User: An isoleucine in one of the target's strands has nanobody backbone hydrogen-bonded to its own and nanobody side chains lying against it. The target is a polymer-forming cytoskeletal protein from Acinetobacter, possibly one domain of it.

Target sequence: MLNIENNLIIHEKIDQDVTILKGGFLTLHGQITRNLYIQAGGTAVIHGMVVENLYIDPQGTAIVNGMVCKDVLNKGSFSATGMVCGNVINLSKD

Starting nanobody: EVQLVESGGGLVQPGGSLRLSCAASGRTSSTDYMAWFRQAPGQEREFVAGIFGNDDSTLYADSVRGRFTNSRDNSKNTLYLQMNSLRAEDTAVYYCAAARFRGEVDISKPDDYDYWGQGTLVTVSS

The predicted pose of the binder on its target:
Amino acid sequence: MLNIENNLIIHEKIDQDVTILKGGFLTLHGQITRNLYIQAGGTAVIHGMVVENLYIDPQGTAIVNGMVCKDVLNKGSFSATGMVCGNVINLSKD
Amino acid sequence: EVQLVESGGGLVQPGGSLRLSCAASGRTSSTDYMAWFRQAPGQEREFVAGIFGNDDSTLYADSVRGRFTNSRDNSKNTLYLQMNSLRAEDTAVYYCAAARFRGEVDISKPDDYDYWGQGTLVTVSS
């Protein structure tokens, strides 16, 4: 599990699950080979790929310009110009 | 001010191993990013491995994944690079770098790192 609590741009392959913590901001051009989790106050901008699922907590934010190969489970803020191969499940009603 | 000092470079045969150390001194933030870069003659500096975050999570360049292990001691003032299965193409000056926790950092861009060591030479030759 890679935990990101700062602002990073990553072009490499991340061969593990990734969590964006409060205050973290990931710009991904590479690939996360597993799941991406976004906690409250975390943000991800995905130009590359998330091979498995994207999970967005309340007050978390994700923008997908690349691809999520499985599902997006959204309890926060989600937008996409790219592709979600599975389902986008919006649960932001608290 | 942060100062970084690399050590552990040397001459080694292909297939051999070396362990590099980077000692950090001065005023560091516990959230500073630390990374190894390398530069072969006539090449630009390239990202090798870095530790990002308090849990010592490490990212590796694809060219070294599975051969190099990056780690940090409990004080978080010393970064280690264990280099196994060395190849001739690993010959380079290896640099330790640190990026202060502020703004956005592209982990593969040398210009985004604020502090640099002087380098330690690794030569892999038969």

How do they fit together?

Reply: All structures and outcomes here are computed, and none is measured. Numbering runs sequentially along each chain, with no antibody scheme.

That isoleucine is the target's I9. In the nanobody's CDR3, V105 pairs backbone to backbone with target N7 and I9, and I107 does so with I9. CDR2 covers target L2, L8, I10 and I14, while Y33 in CDR1 meets target N6 and L8. This design is the first baseline, meaning the best so far, on which each trial builds.

User: What do F52W, L59H and G103R do together?

Reply: The variant scores below the baseline and cannot be placed reliably. In CDR2, F52 rests on target L8, and L59 on target L2, I10 and I14. G103 in CDR3 only grazes target N7. Added bulk or polarity may disturb these spots, but no single mutation can be blamed.

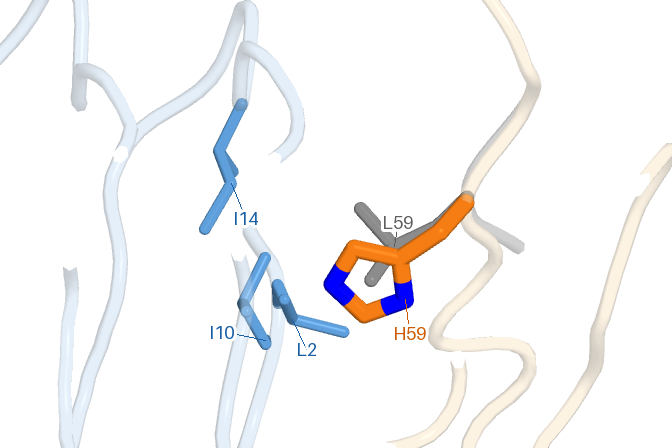
L59H is overlaid on the earlier pose by target L2, I10 and I14, with the old side chain gray, the new one orange and target residues blue. Only one of the repeated predictions is pictured each time, with dashes for its possible hydrogen bonds; a bond that most other predictions lack is treated as absent in the text.

User: What about S57V in CDR2?

Reply: It comes out behind in the prediction, with an uncertain pose. S57 touches target L2 and hydrogen-bonds to the backbone of target M1. Valine has no hydroxyl for that bond, which may matter in this setting.

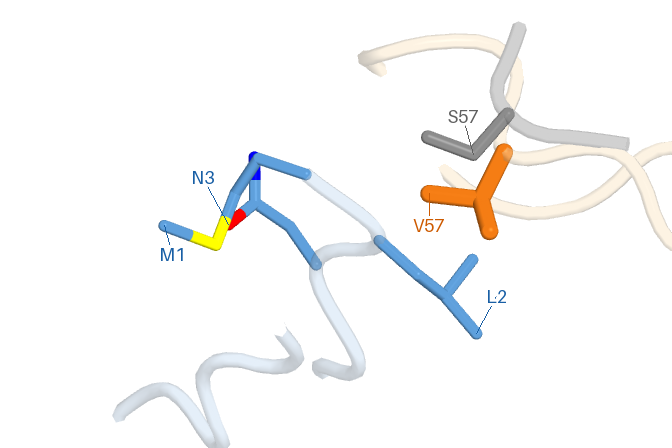
S57V is overlaid on the earlier pose near target M1, L2 and N3.

User: And N54G, L59D and S108F?

Reply: The modelled interaction gets weaker, and the placement is unclear. N54 in CDR2 has a backbone hydrogen bond with target E5, and S108 in CDR3 just brushes target H11 and E12. Aspartate at 59 would bring charge to a hydrophobic patch, a plausible cost that this trial does not isolate.

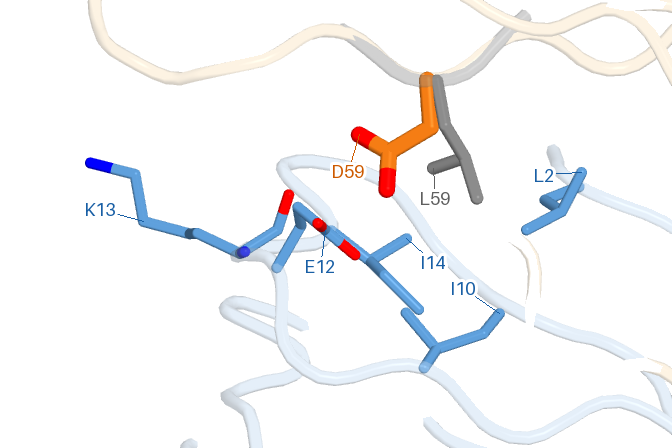
L59D is overlaid on the earlier pose beside target L2, I10, E12, K13 and I14.

User: How do G53A, D55E and D106E fare?

Reply: They give a predicted gain, and all are carried into a new baseline. In CDR3, the longer E106 keeps aspartate's contact with target I9 and hydrogen bond to target H11, and now also lies against H11. In CDR2, E55 touches target N3 without the old hydrogen bond, and A53 lacks glycine's faint contact with target E5.

Elsewhere, binder F52 reaches target L2 as L59 leaves it, framework R65 forms a salt bridge with target D15, and S108 hydrogen-bonds to target E12. The credit belongs to the set.

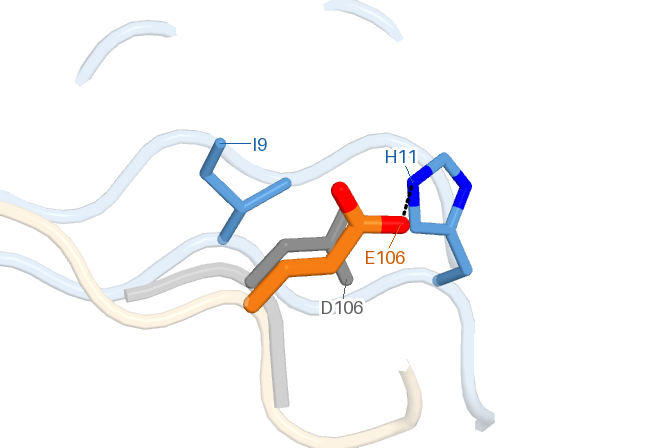
D106E is shown with target I9 and H11.

User: What happens with F52G, S57R and F101L?

Reply: The result is a large predicted loss, with no dependable pose. Glycine removes the ring covering target L2 and L8, arginine replaces the serine bonded to target M1, and leucine shrinks the CDR3 side chain against target N6. Stripping the leucines' cover could be costly, though the effects are entangled.

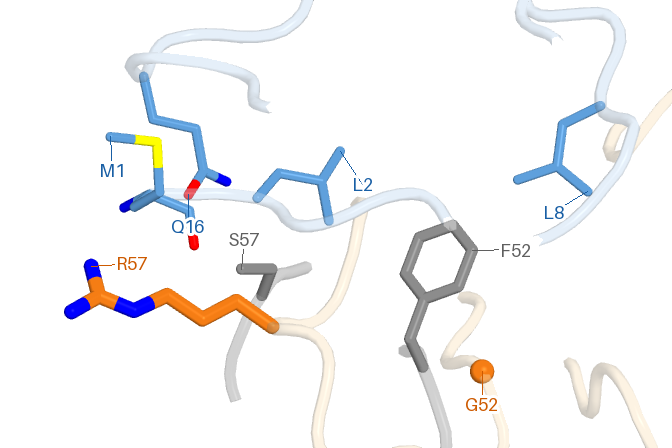
S57R and F52G are shown with target M1, L2, L8 and Q16.

User: And F52I with E104D and S108G?

Reply: This variant scores far below the baseline, and its position is unresolved. Isoleucine swaps a flat ring for a branched chain at target L2 and L8. Aspartate shortens E104, the CDR3 residue lying along target N7 and I9, and glycine gives up the side chain bonded to target E12. Any of these could contribute.

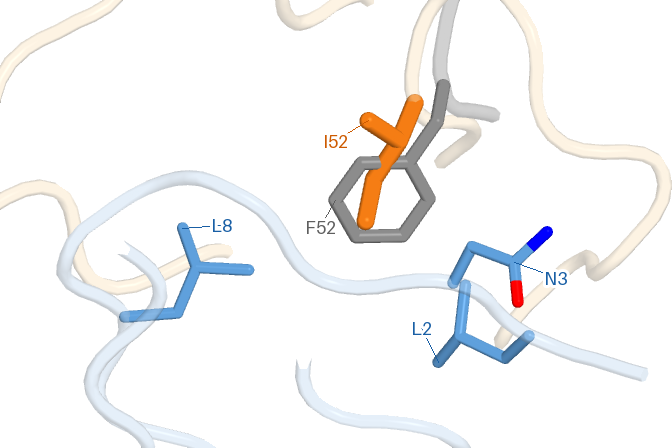
F52I is overlaid on the earlier pose near target L2, N3 and L8.

User: What does G103S do alone?

Reply: It makes a poorer predicted binder, without a settled pose. G103 hardly meets target N7, so lost contact explains little. Glycine allows backbone angles that other residues resist, and CDR3 may need them here.

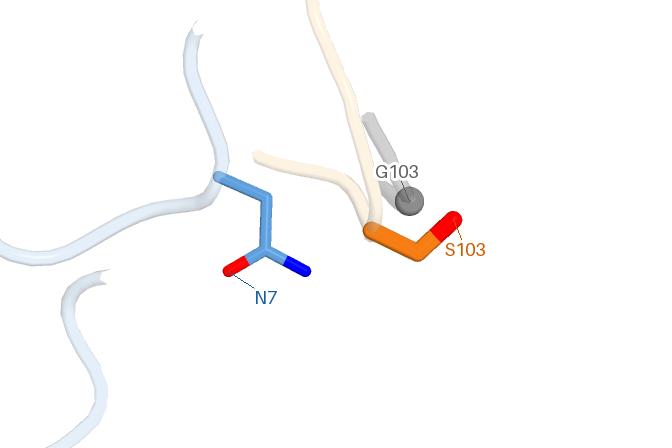
G103S is shown beside target N7.

User: And G103W?

Reply: It falls far behind in the prediction. The model finds no convincing arrangement for tryptophan where glycine skims target N7. Its bulk may add crowding to any backbone strain.

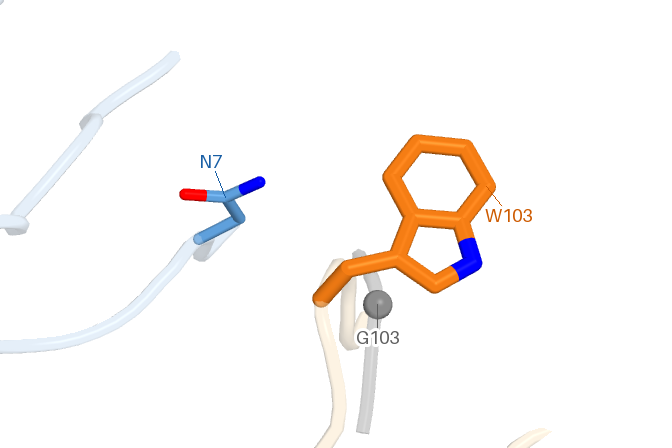
G103W is shown beside target N7.

User: What about I107F?

Reply: The modelled interaction gets much weaker, and the pose becomes doubtful. I107 bonds to the backbone of target I9 and sets its side chain on target I10. Isoleucine's branching favors an extended strand, and a broad ring may fit this pairing poorly.

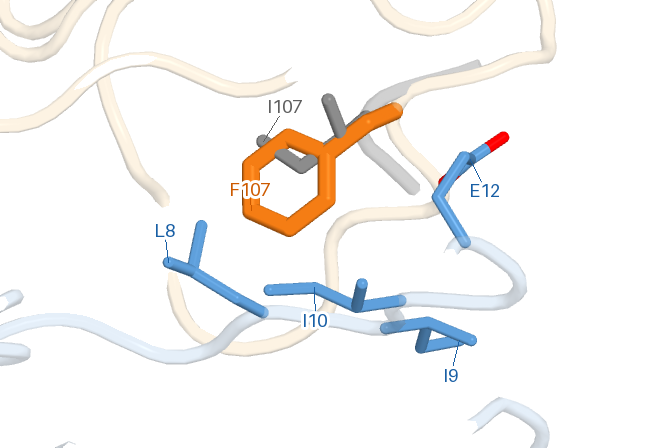
I107F is overlaid on the earlier pose near target L8, I9, I10 and E12.

User: What does S57V do on the current baseline?

Reply: Here it scores above the baseline and is kept. Valine gives up the hydrogen bond to target M1, stays against target L2 and reaches target Q16. Binder E55 also gains contact with L2.

The same mutation is a predicted loss on the starting design, so its value depends on G53A, D55E and D106E. Perhaps that set positions CDR2 so that nonpolar contact outweighs the lost bond.

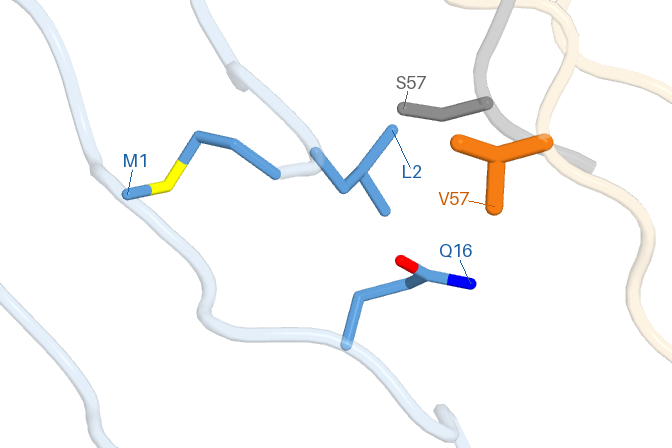
S57V is shown with target M1, L2 and Q16.

User: How does I107M compare?

Reply: It is a much poorer predicted binder, with no trustworthy placement. Methionine is hydrophobic but flexible and unbranched. Together with I107F, this suggests that isoleucine's shape matters where the binder meets target I9 and I10.

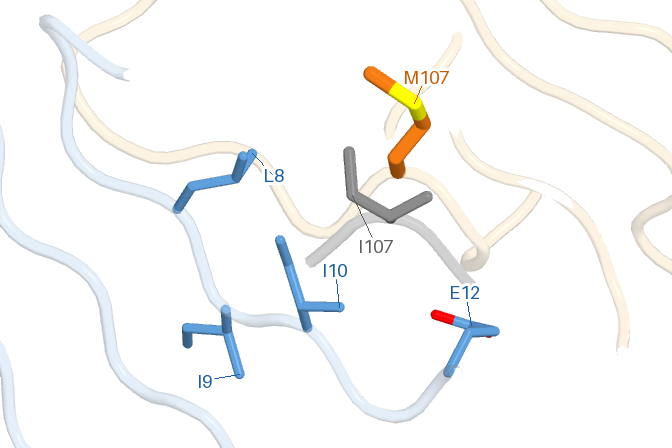
I107M is shown with target L8, I9, I10 and E12.

User: What about F101W, G103D and E104M?

Reply: They bring a large predicted loss and leave the pose undetermined. Tryptophan enlarges the ring at target N6, and methionine removes the charge beside target N7 and I9. Replacing G103 is already costly alone, so little can be inferred about the other mutations.

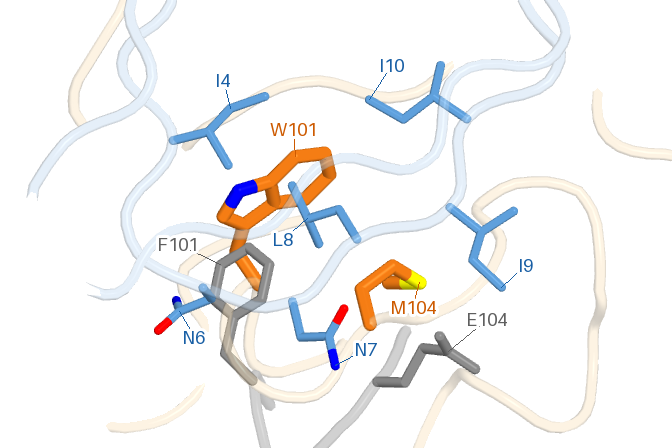
F101W and E104M are overlaid on the earlier pose near target I4, N6, N7, L8, I9 and I10.

User: And F52Y?

Reply: Tyrosine scores far below phenylalanine, and the binder cannot be placed with confidence. The only addition is a hydroxyl on the ring that covers target L2 and L8. That hydrophobic spot may lack room or a polar partner for it.

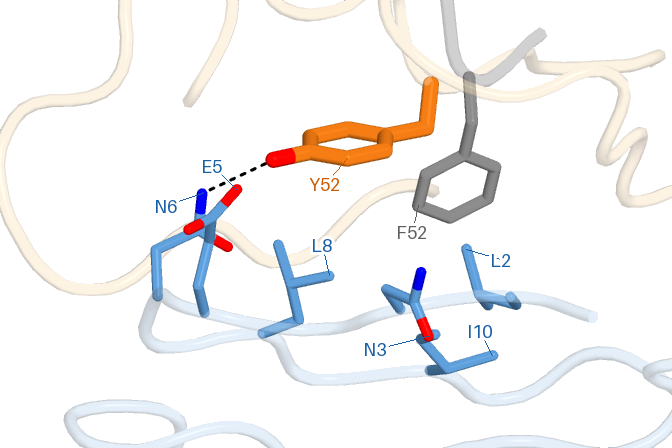
F52Y is shown with target L2, N3, E5, N6, L8 and I10.

User: What does G103A do?

Reply: It ends up far behind in the prediction, again with an unclear pose. Glycine's contact with target N7 is marginal, yet even a methyl group is poorly tolerated. With the serine and tryptophan results, this points to loop geometry more than side-chain size.

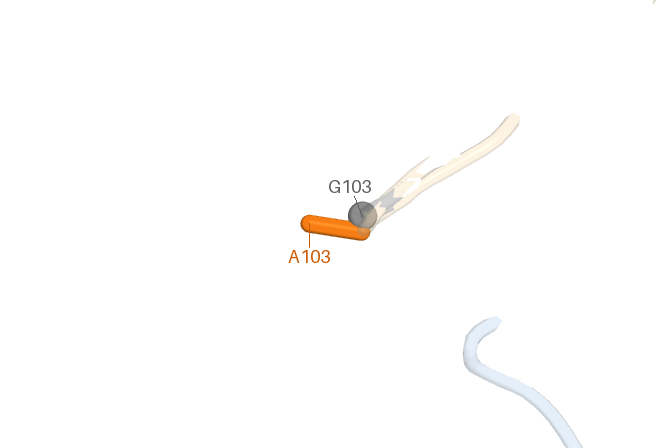
G103A is shown with no target residue close enough to draw.

User: What about A99V in CDR3?

Reply: The modelled interaction gets much stronger, and V99 joins the baseline. Neither alanine nor valine has lasting contact with the target. Binder Y33 even loses its contact with target L8, and S108 its hydrogen bond to target E12. The contacts do not explain the gain, though valine might brace CDR3 from within.

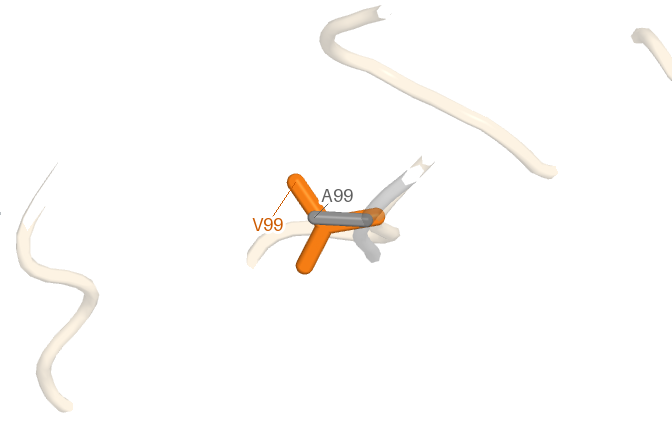
A99V is shown with no target residue close enough to draw.

User: And R102D?

Reply: The prediction is essentially level, so the baseline keeps R102. Neither side chain at this CDR3 position engages the target consistently, which may be why reversing the charge matters so little.

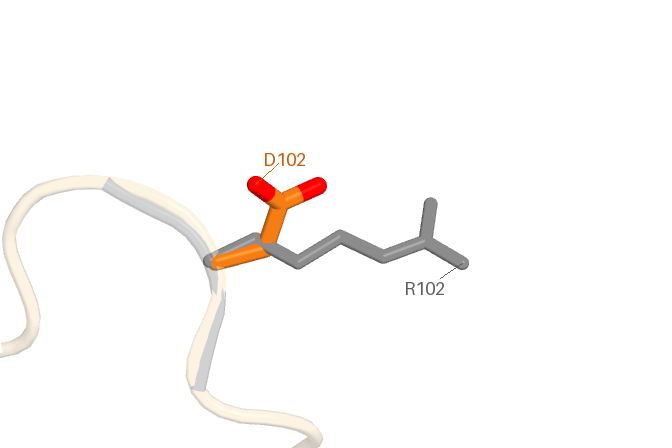
R102D is shown with no target residue close enough to draw.

User: What does F101L do by itself?

Reply: It scores below the baseline. F101 now lies against both target N6 and L8, and leucine keeps those contacts while adding a backbone hydrogen bond to N6. The ring's broader surface may be worth more than that bond.

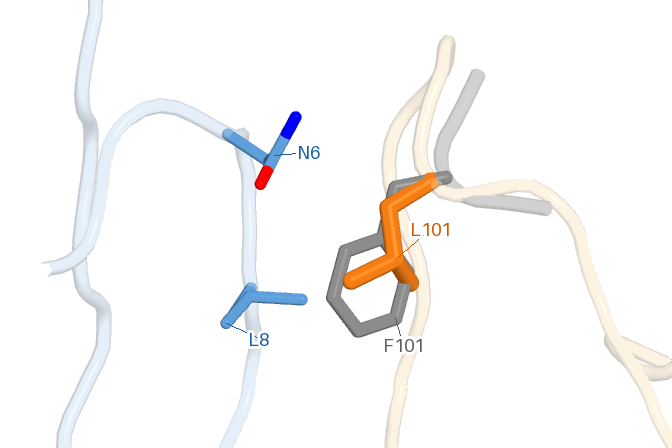
F101L is shown with target N6 and L8.

User: How about V57Y, F101T and V105T?

Reply: Together they make a far poorer predicted binder. Y57 keeps target L2 and Q16, extends to I14 and D15, and hydrogen-bonds to the D15 backbone. T105 preserves the pairing with target N7 and I9, and binder S108 regains its bond to target E12. T101, however, touches target N6 but loses L8. That loss fits the leucine result in favoring a ring at 101, but the mutations cannot be separated.

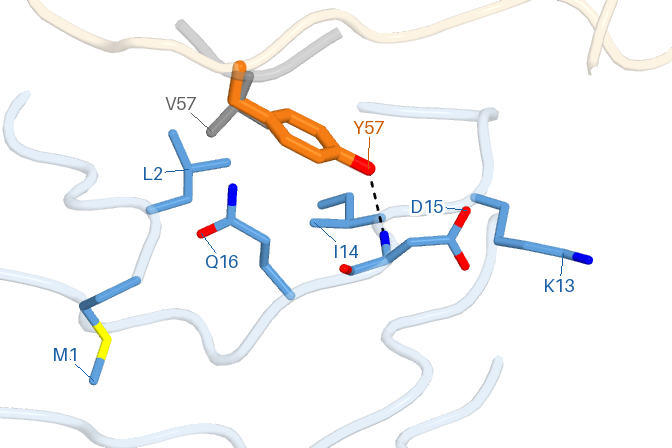
V57Y is shown with target M1, L2, K13, I14, D15 and Q16.

User: Which design is best overall?

Reply: The one carrying G53A, D55E, S57V, A99V and D106E. It scores far above the start, and its interface is predicted with confidence.

Final nanobody: EVQLVESGGGLVQPGGSLRLSCAASGRTSSTDYMAWFRQAPGQEREFVAGIFANEDVTLYADSVRGRFTNSRDNSKNTLYLQMNSLRAEDTAVYYCAAVRFRGEVEISKPDDYDYWGQGTLVTVSS

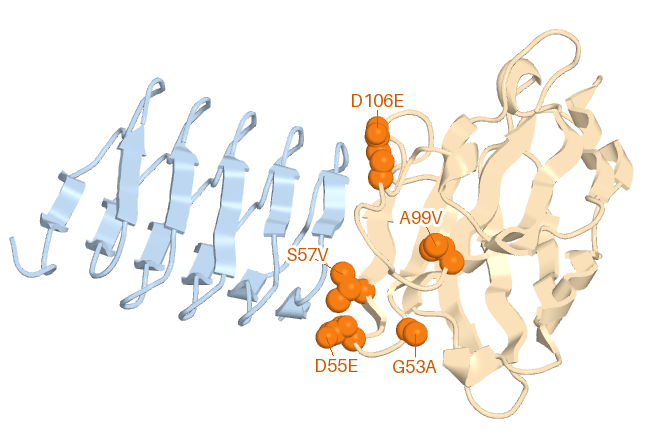
The final complex has the target in pale blue, the binder in pale orange and side chains that differ from the start as orange spheres.

User: What does this target want from a binder?

Reply: The predictions favor strand pairing with hydrophobic cover beside it. Binder V105 and I107 pair with the target backbone at N7 and I9, and isoleucine is preferred at 107, against target I10. Glutamates at binder 104 and 106 flank target I9, with E106 bonding to target H11. Behind this edge, the predictions favor glycine at 103 and valine at 99, while 102 tolerates either charge.

Phenylalanine is favored at binder 52, over target L2 and L8, and at 101, over target N6 and L8. Valine at 57 suits target L2 and Q16 once A53, E55 and E106 are present. Binder L59 covers target I10 and I14, framework F47 meets target E12, and R65 forms a salt bridge with target D15 despite the like charge of nearby K13.

The predictions argue against a side chain at 103, a hydroxyl on the ring at 52, a smaller residue at 101, and phenylalanine or methionine at 107. Polar replacements at 59 also look unpromising, although they appear only alongside other mutations.